Side-chain swaps in a minibinder against a Clostridium phosphotransferase component

The target was the lichenan-specific phosphotransferase enzyme IIB component from Clostridium.

Target sequence: MVKIILFCGAGISSSILATRMREAARKMHIELSVEAYPENGFEKYLNDADAVLLGPQIRYLHDKLKKICMEKRIPVDIISNTDYGMMKAENILNLVLRLIDNNKENHI

Starting binder sequence: SLNLSEPEMERLIDEILDESVREAREANGGGPLTEAAARTVFELLGTIEDHVVFARAHDAFIERYLLQ

Structure prediction before any mutation:
């Protein structure tokens, strides 16, 4: 099972996006877990994560959160404003799958 | 960050959205808010440097214009 942790601001949009990402994964025959959390307490949610996605609302924290993720060898990236806002779940799923694949290749 | 009261912040967000949507529609030929115009709005909002203002404007645009 691929475990994705999504950090973004509050609101209904993150739950809708997570649902659409699960739907896209089913069409691709991928077993996916997506959980959305607020960024406070960030480190406590990282156990067993294959990747972390940051919503654009918290992009200003990217450097700080990336440092934490790198120490734990967890890949992290920011979802673009347009992909998040337009709920482009297939694009976002492909982003995270590439992120995971690149981490395996460039891991050292 | 700006030191605004909640009513002042709400007025600022309203003004930002009104201006951004108007500019995006004009840049995309006028008329209704198409997907291309919505992408233009997100690009305009992305230039906001204050992270609280950006997050508020970004989420408000989604909730008011894109969610059904």

Every structure described here, and every gain, loss or lack of change, was estimated by computation rather than measured.

The binder swaps P7A+H58F were predicted to improve binding greatly, and this design became the current lead. Position 7, in helix 1, had no lasting contact with the target before or after. In helix 3, H58 had rested against target P56 and Y84; F58 also reached Q57 and N81, while binder F54 let go of N81. A larger, nonpolar ring plausibly suited this patch, though the two swaps were not tested separately.

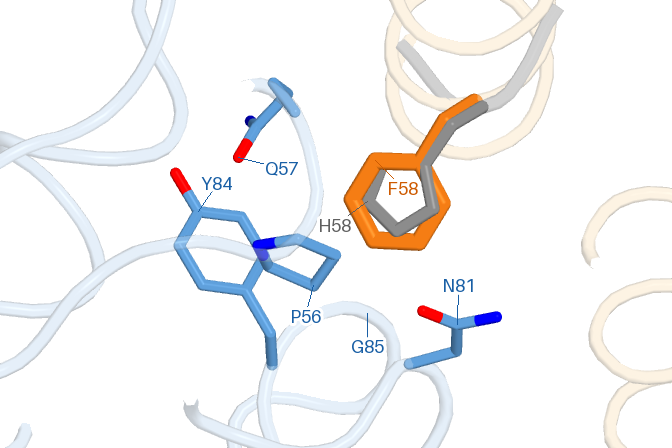
H58F beside target P56, Q57, N81 and Y84, with the old side chain in gray, the new one in orange and target residues in blue. These views use one predicted model apiece and draw its polar contacts as dashes; the text follows the consensus of the predictions, so the two can differ.

E35A, in helix 2, left predicted affinity about the same, so the lead was unchanged. E35 had leaned on target M86 and formed a salt bridge with K88, whereas alanine only grazed M86. That salt bridge apparently contributed little, as is common for charge pairs exposed to water.

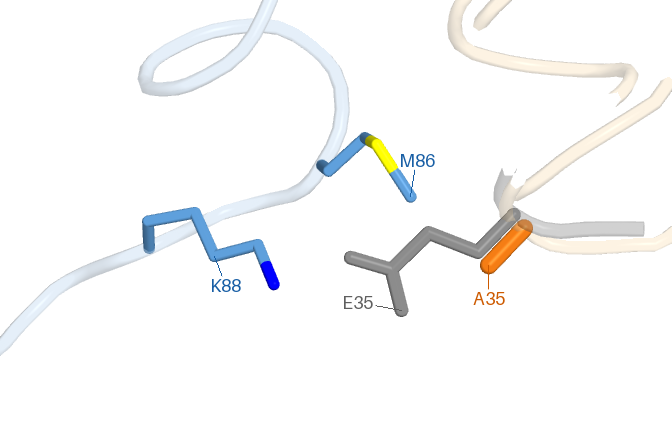
E35A with target M86 and K88.

With F42R, also in helix 2, the design ranked far lower and was dropped. F42 had covered target N81, T82, G85 and M86. The arginine variant could not be placed reliably on the target, so its contacts were unknown. Burying a charge against these uncharged residues was probably costly.

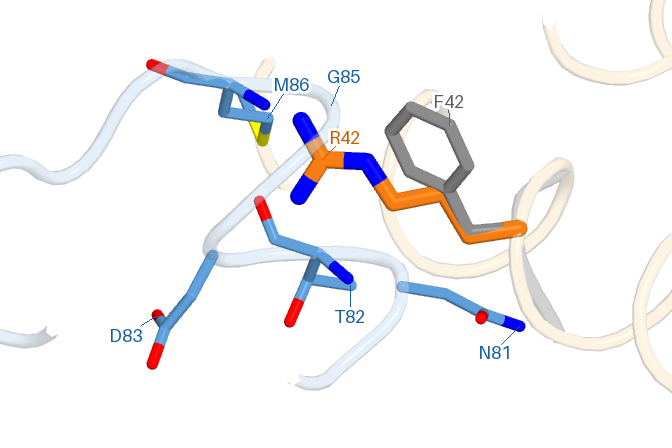
F42R, laid onto the earlier design's pose, near target N81, T82, G85 and M86.

F42L was predicted to bind better and became the current lead. Leucine kept the ring's contacts with target T82, G85 and M86, and a backbone hydrogen bond now linked it to N81. Binder I48 also gained a backbone hydrogen bond to target R59, and binder L66 met G85. A smaller side chain that was still hydrophobic may have let the binder settle more snugly.

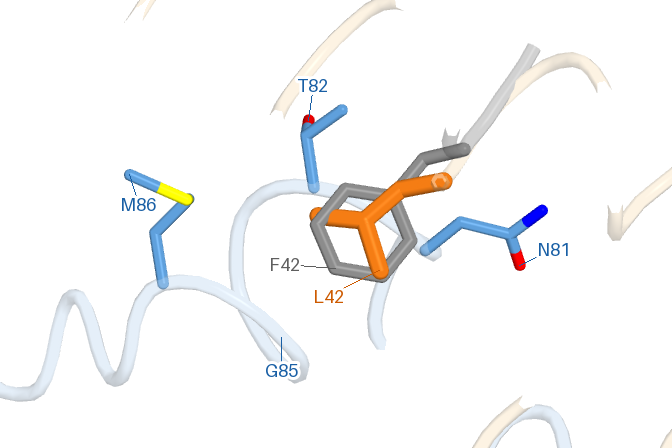
F42L with target N81, T82, G85 and M86.

E35V+R39H made no real difference to the ranking and was not kept. V35 lost the salt bridge to target K88 and only brushed M86. In helix 2, R39 had touched target T82 with its positive charge close to K88; histidine removed that like-charge pairing and added contact with M86. The effects may have been small or may have cancelled.

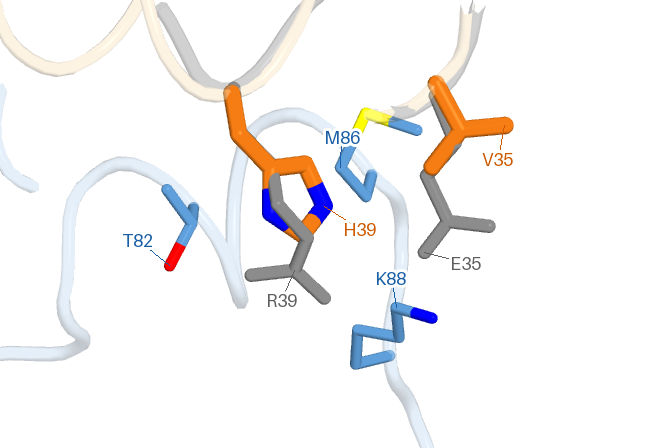
E35V+R39H with target T82, M86 and K88.

With L2P+R39E, the modelled interaction got stronger, and both swaps entered the current lead. Position 2, in a loop, stayed clear of the target. E39 kept the contact with target T82, added M86 and formed a salt bridge with K88, while binder E35 lost its own bridge and L66 left G85. Turning repulsion into attraction was the likeliest explanation, although the proline may have contributed.

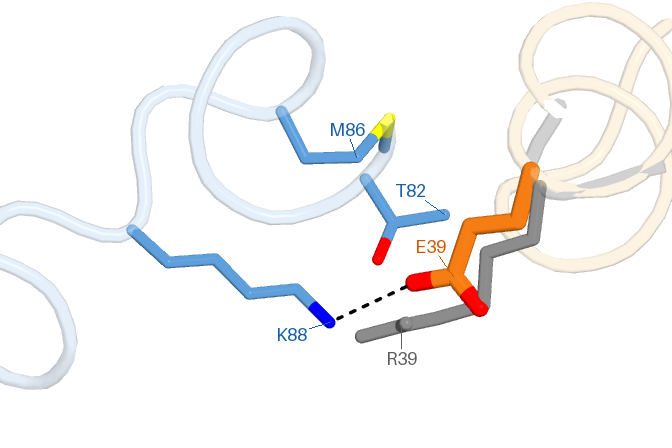
R39E with target T82, M86 and K88.

L42F+A55S was predicted to impair binding severely and was discarded. In helix 3, S55 touched target Q57 as alanine had. F42 covered the same residues as leucine but lacked the backbone hydrogen bond to N81. Binder A38 and E39 lost target M86, and the K88 salt bridge passed from E39 back to E35. The bulkier ring may have displaced helix 2, but the serine's share was unknown.

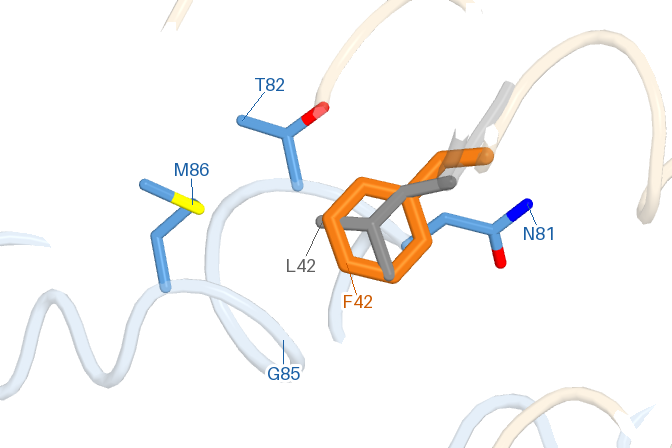
L42F with target N81, T82, G85 and M86.

The design with H51P+F58L ranked lower, leaving the lead in place. In helix 3, P51 still touched target Y60, as histidine had. L58 kept P56 and Q57 but fell short of N81 and Y84. Binder E43 and D59 lost packing against target T82 and Q57 respectively, while L66 regained G85. Leucine perhaps filled this site too poorly, and proline may also have disturbed the helix.

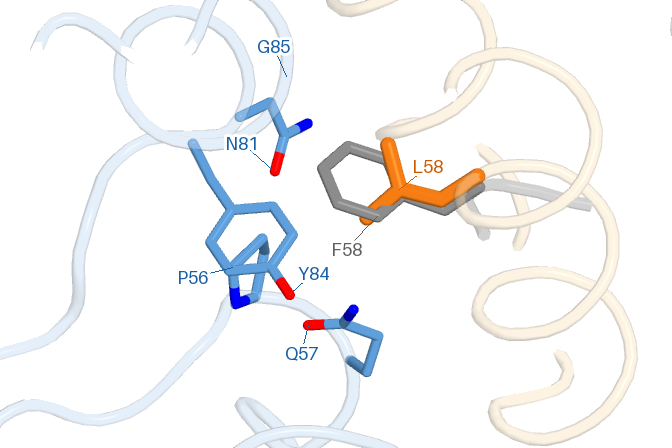
F58L with target P56, Q57, N81 and Y84.

E63K, in helix 3, left predicted binding essentially unchanged and was not adopted. Glutamate had lain against target I12, and lysine made no persistent contact. Since both the lost contact and the reversed charge were tolerated, this position seemed peripheral.

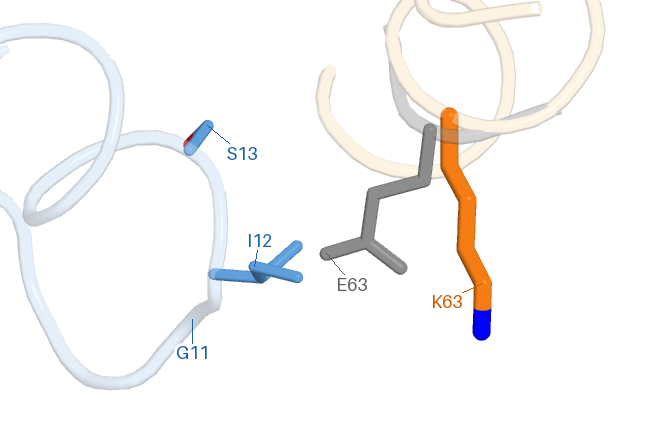
E63K near target G11, I12 and S13.

Predicted affinity decreased with L42F+E43D, and the lead stayed. The shorter D43, in helix 2, lost the contact E43 had made with target T82. F42 again lacked the backbone hydrogen bond to N81, binder A38 and E39 again left M86, and K88 again paired with E35 instead of E39. This repeated pattern, with the earlier gain from F42L alone, pointed to the phenylalanine as at least part of the cause.

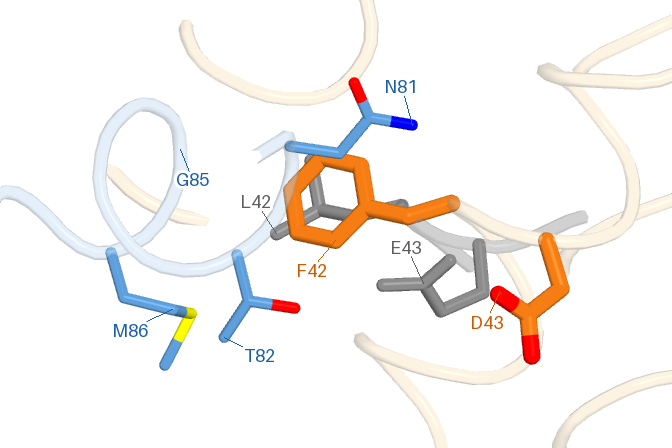
L42F+E43D with target N81, T82, G85 and M86.

E39N+F54W was predicted to bind much worse and was set aside. Neutral N39 gave up the salt bridge to target K88, which returned to E35, and scarcely reached T82 and M86. In helix 3, W54 kept target P56 and Q57 but lost R59. Binder L42 also lost its hydrogen bond to N81 and its contacts with T82 and G85. The missing charge, an oversized ring or both could have loosened the fit.

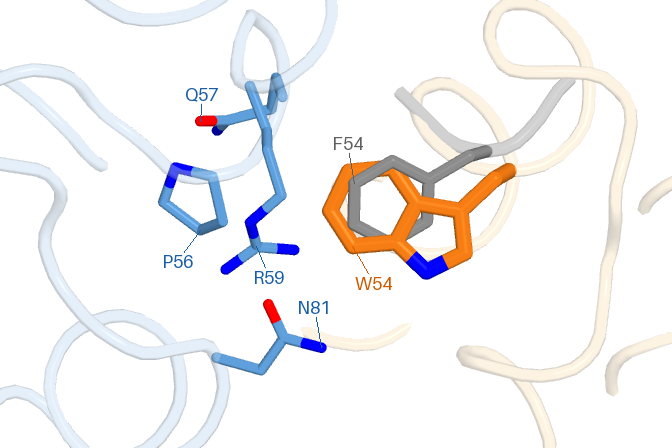
F54W with target P56, Q57, R59 and N81.

H51Y+D59H made the modelled interaction far weaker and was not carried forward. Y51 stayed against target Y60, and binder L66 picked up G85. In helix 3, binder D59 had touched and hydrogen-bonded to target Q57, whereas histidine merely skimmed A10 and G11. Losing that polar anchor was the more visible cause, though the tyrosine could not be excluded.

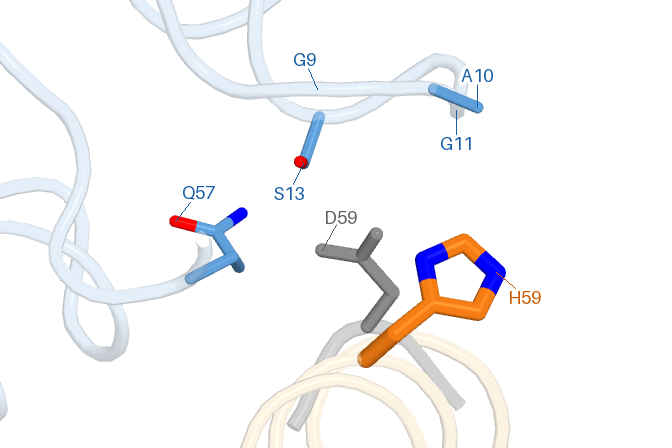
D59H with target A10, G11 and Q57.

E35Y+E43N ranked about level with the current lead, which was retained. Y35 rested on target M86 just as glutamate had, and N43 had only faint contact with N81 and T82. Neither a ring at 35 nor a looser hold on T82 at 43 appeared to matter much.

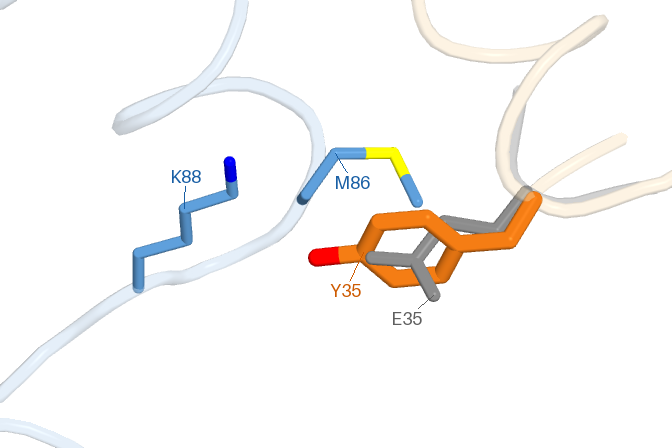
E35Y with target M86 and K88.

D59E had no clear effect on predicted affinity, so aspartate stayed. The longer glutamate kept a hydrogen bond to target Q57, touched G11, and added hydrogen bonds to the backbone of I12 and S13 and to the S13 side chain. These contacts did not explain the flat result; perhaps the cost of shedding water and fixing a flexible side chain offset them.

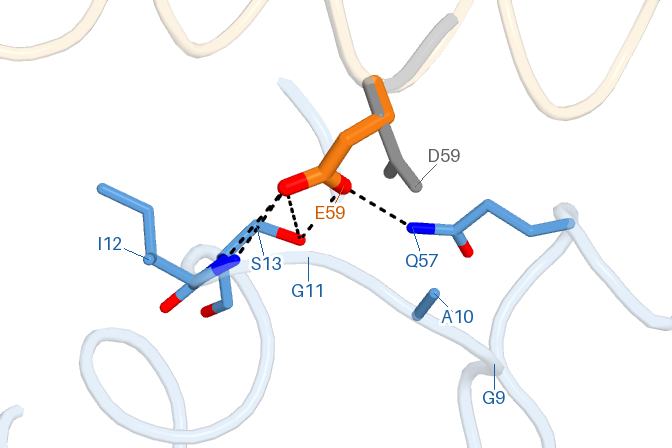
D59E with target G11, I12, S13 and Q57.

With E35Q, the modelled interaction was about as strong as before, and the lead did not change. Glutamine kept the contact with target M86. With E39 already paired to K88, a charge at 35 seemed dispensable.

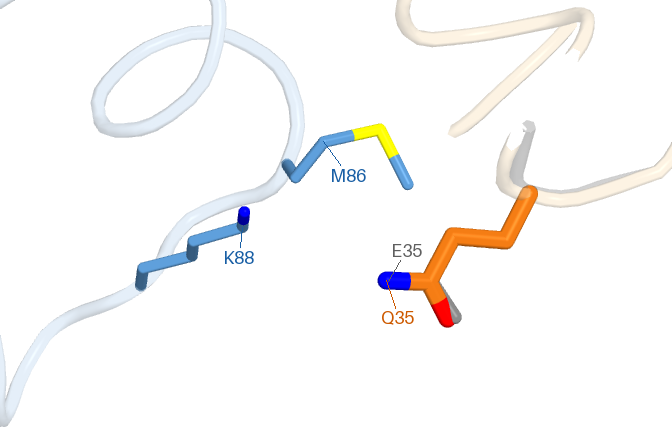
E35Q with target M86 and K88.

I62T+L66Y, both in helix 3, sharply decreased predicted affinity and was rejected. I62 had lain against target Y84 and G85, but the smaller, polar threonine kept only G85. L66 had hardly met G85 and M86, whereas Y66 reached I16, R20 and M87 and hydrogen-bonded to R20. Binder F58, D59 and Y65 gained contacts with target G85, S13 and M86 respectively, while E43 lost T82 and L67 lost I16. The new contacts may not have repaid the lost hydrophobic packing, or the tyrosine may have shifted the helix.

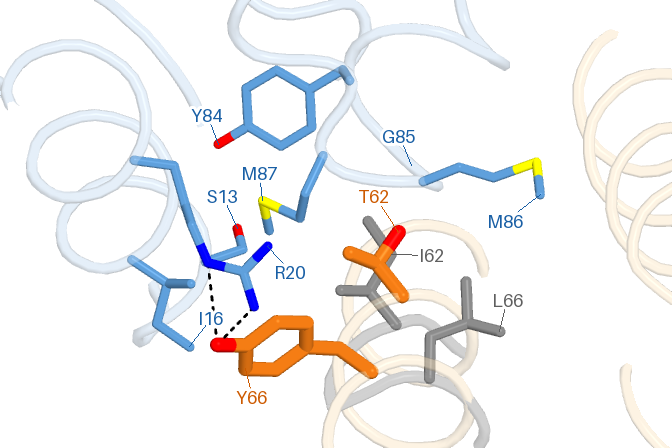
I62T+L66Y with target I16, R20, Y84, G85 and M87.

F54Y+F58A ranked much lower and was not kept. Y54 preserved the contacts with target P56, Q57 and R59 and added a hydrogen bond to N81. A58, however, lost all the ring's contacts, while binder L42 lost its backbone hydrogen bond to N81 and D59 its packing against Q57. A cavity at 58 would fit the earlier results there, but the swap at 54 was not isolated.

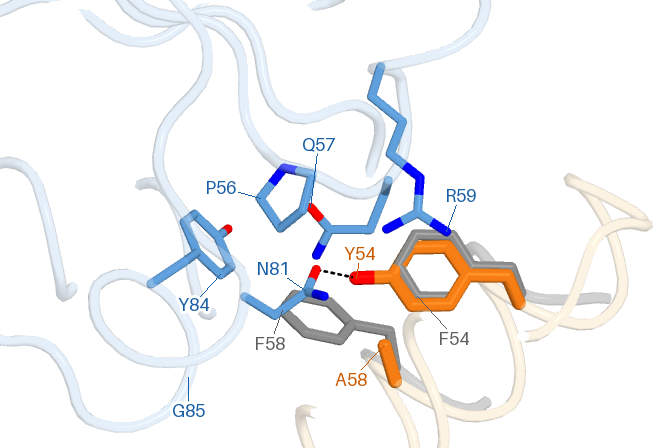
F54Y+F58A with target P56, Q57, R59, N81 and Y84.

E35K was predicted to bind about equally well, and glutamate was retained. Lysine touched target M86 as glutamate had. Even a charge reversal was tolerated, suggesting that the chemistry at 35 mattered little.

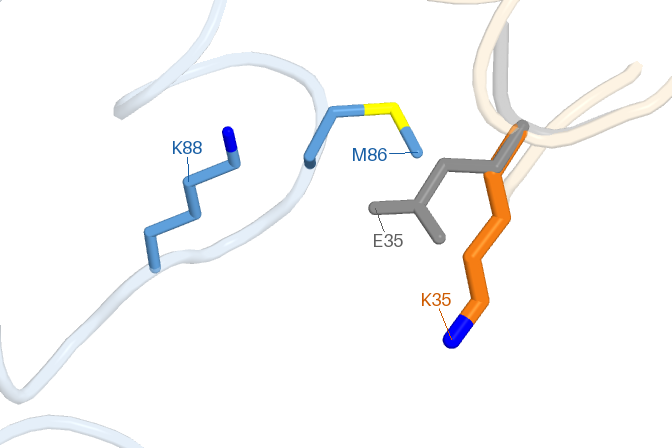
E35K with target M86 and K88.

The best design overall carried L2P+P7A+R39E+F42L+H58F. It was predicted to bind far better than the starting binder, with a confidently modelled interface.

Final binder sequence: SPNLSEAEMERLIDEILDESVREAREANGGGPLTEAAAETVLELLGTIEDHVVFARAFDAFIERYLLQ

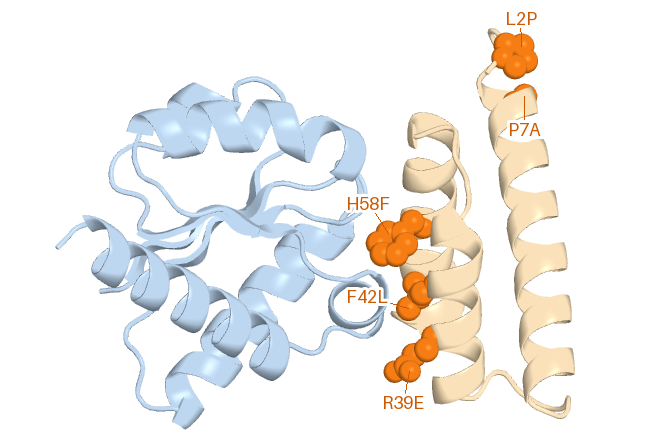
The final complex, with the target in pale blue, the binder in pale orange and the side chains that differ from the start as orange spheres.

The predictions favored an interface carried by binder helices 2 and 3. The best-supported preference was at binder position 42, where leucine suited target N81, T82, G85 and M86 better than phenylalanine, and arginine was strongly disfavored. Evidence from paired swaps favored phenylalanine at 58, spanning target P56, Q57, N81 and Y84, and glutamate at 39, facing target K88. An acidic residue at binder position 59, either aspartate or glutamate, supplied a hydrogen bond to target Q57.

The predictions also favored keeping binder F54 against target P56, Q57 and R59, and binder I62 against target Y84 and G85, though neither was varied alone. Binder position 35 accepted varied side chains, and 63 tolerated a charge reversal. Changes to avoid, on this computed evidence, were a bulky or positively charged residue at 42 and, less certainly, a smaller side chain at 58 or 62 or loss of the acid at 39 or 59.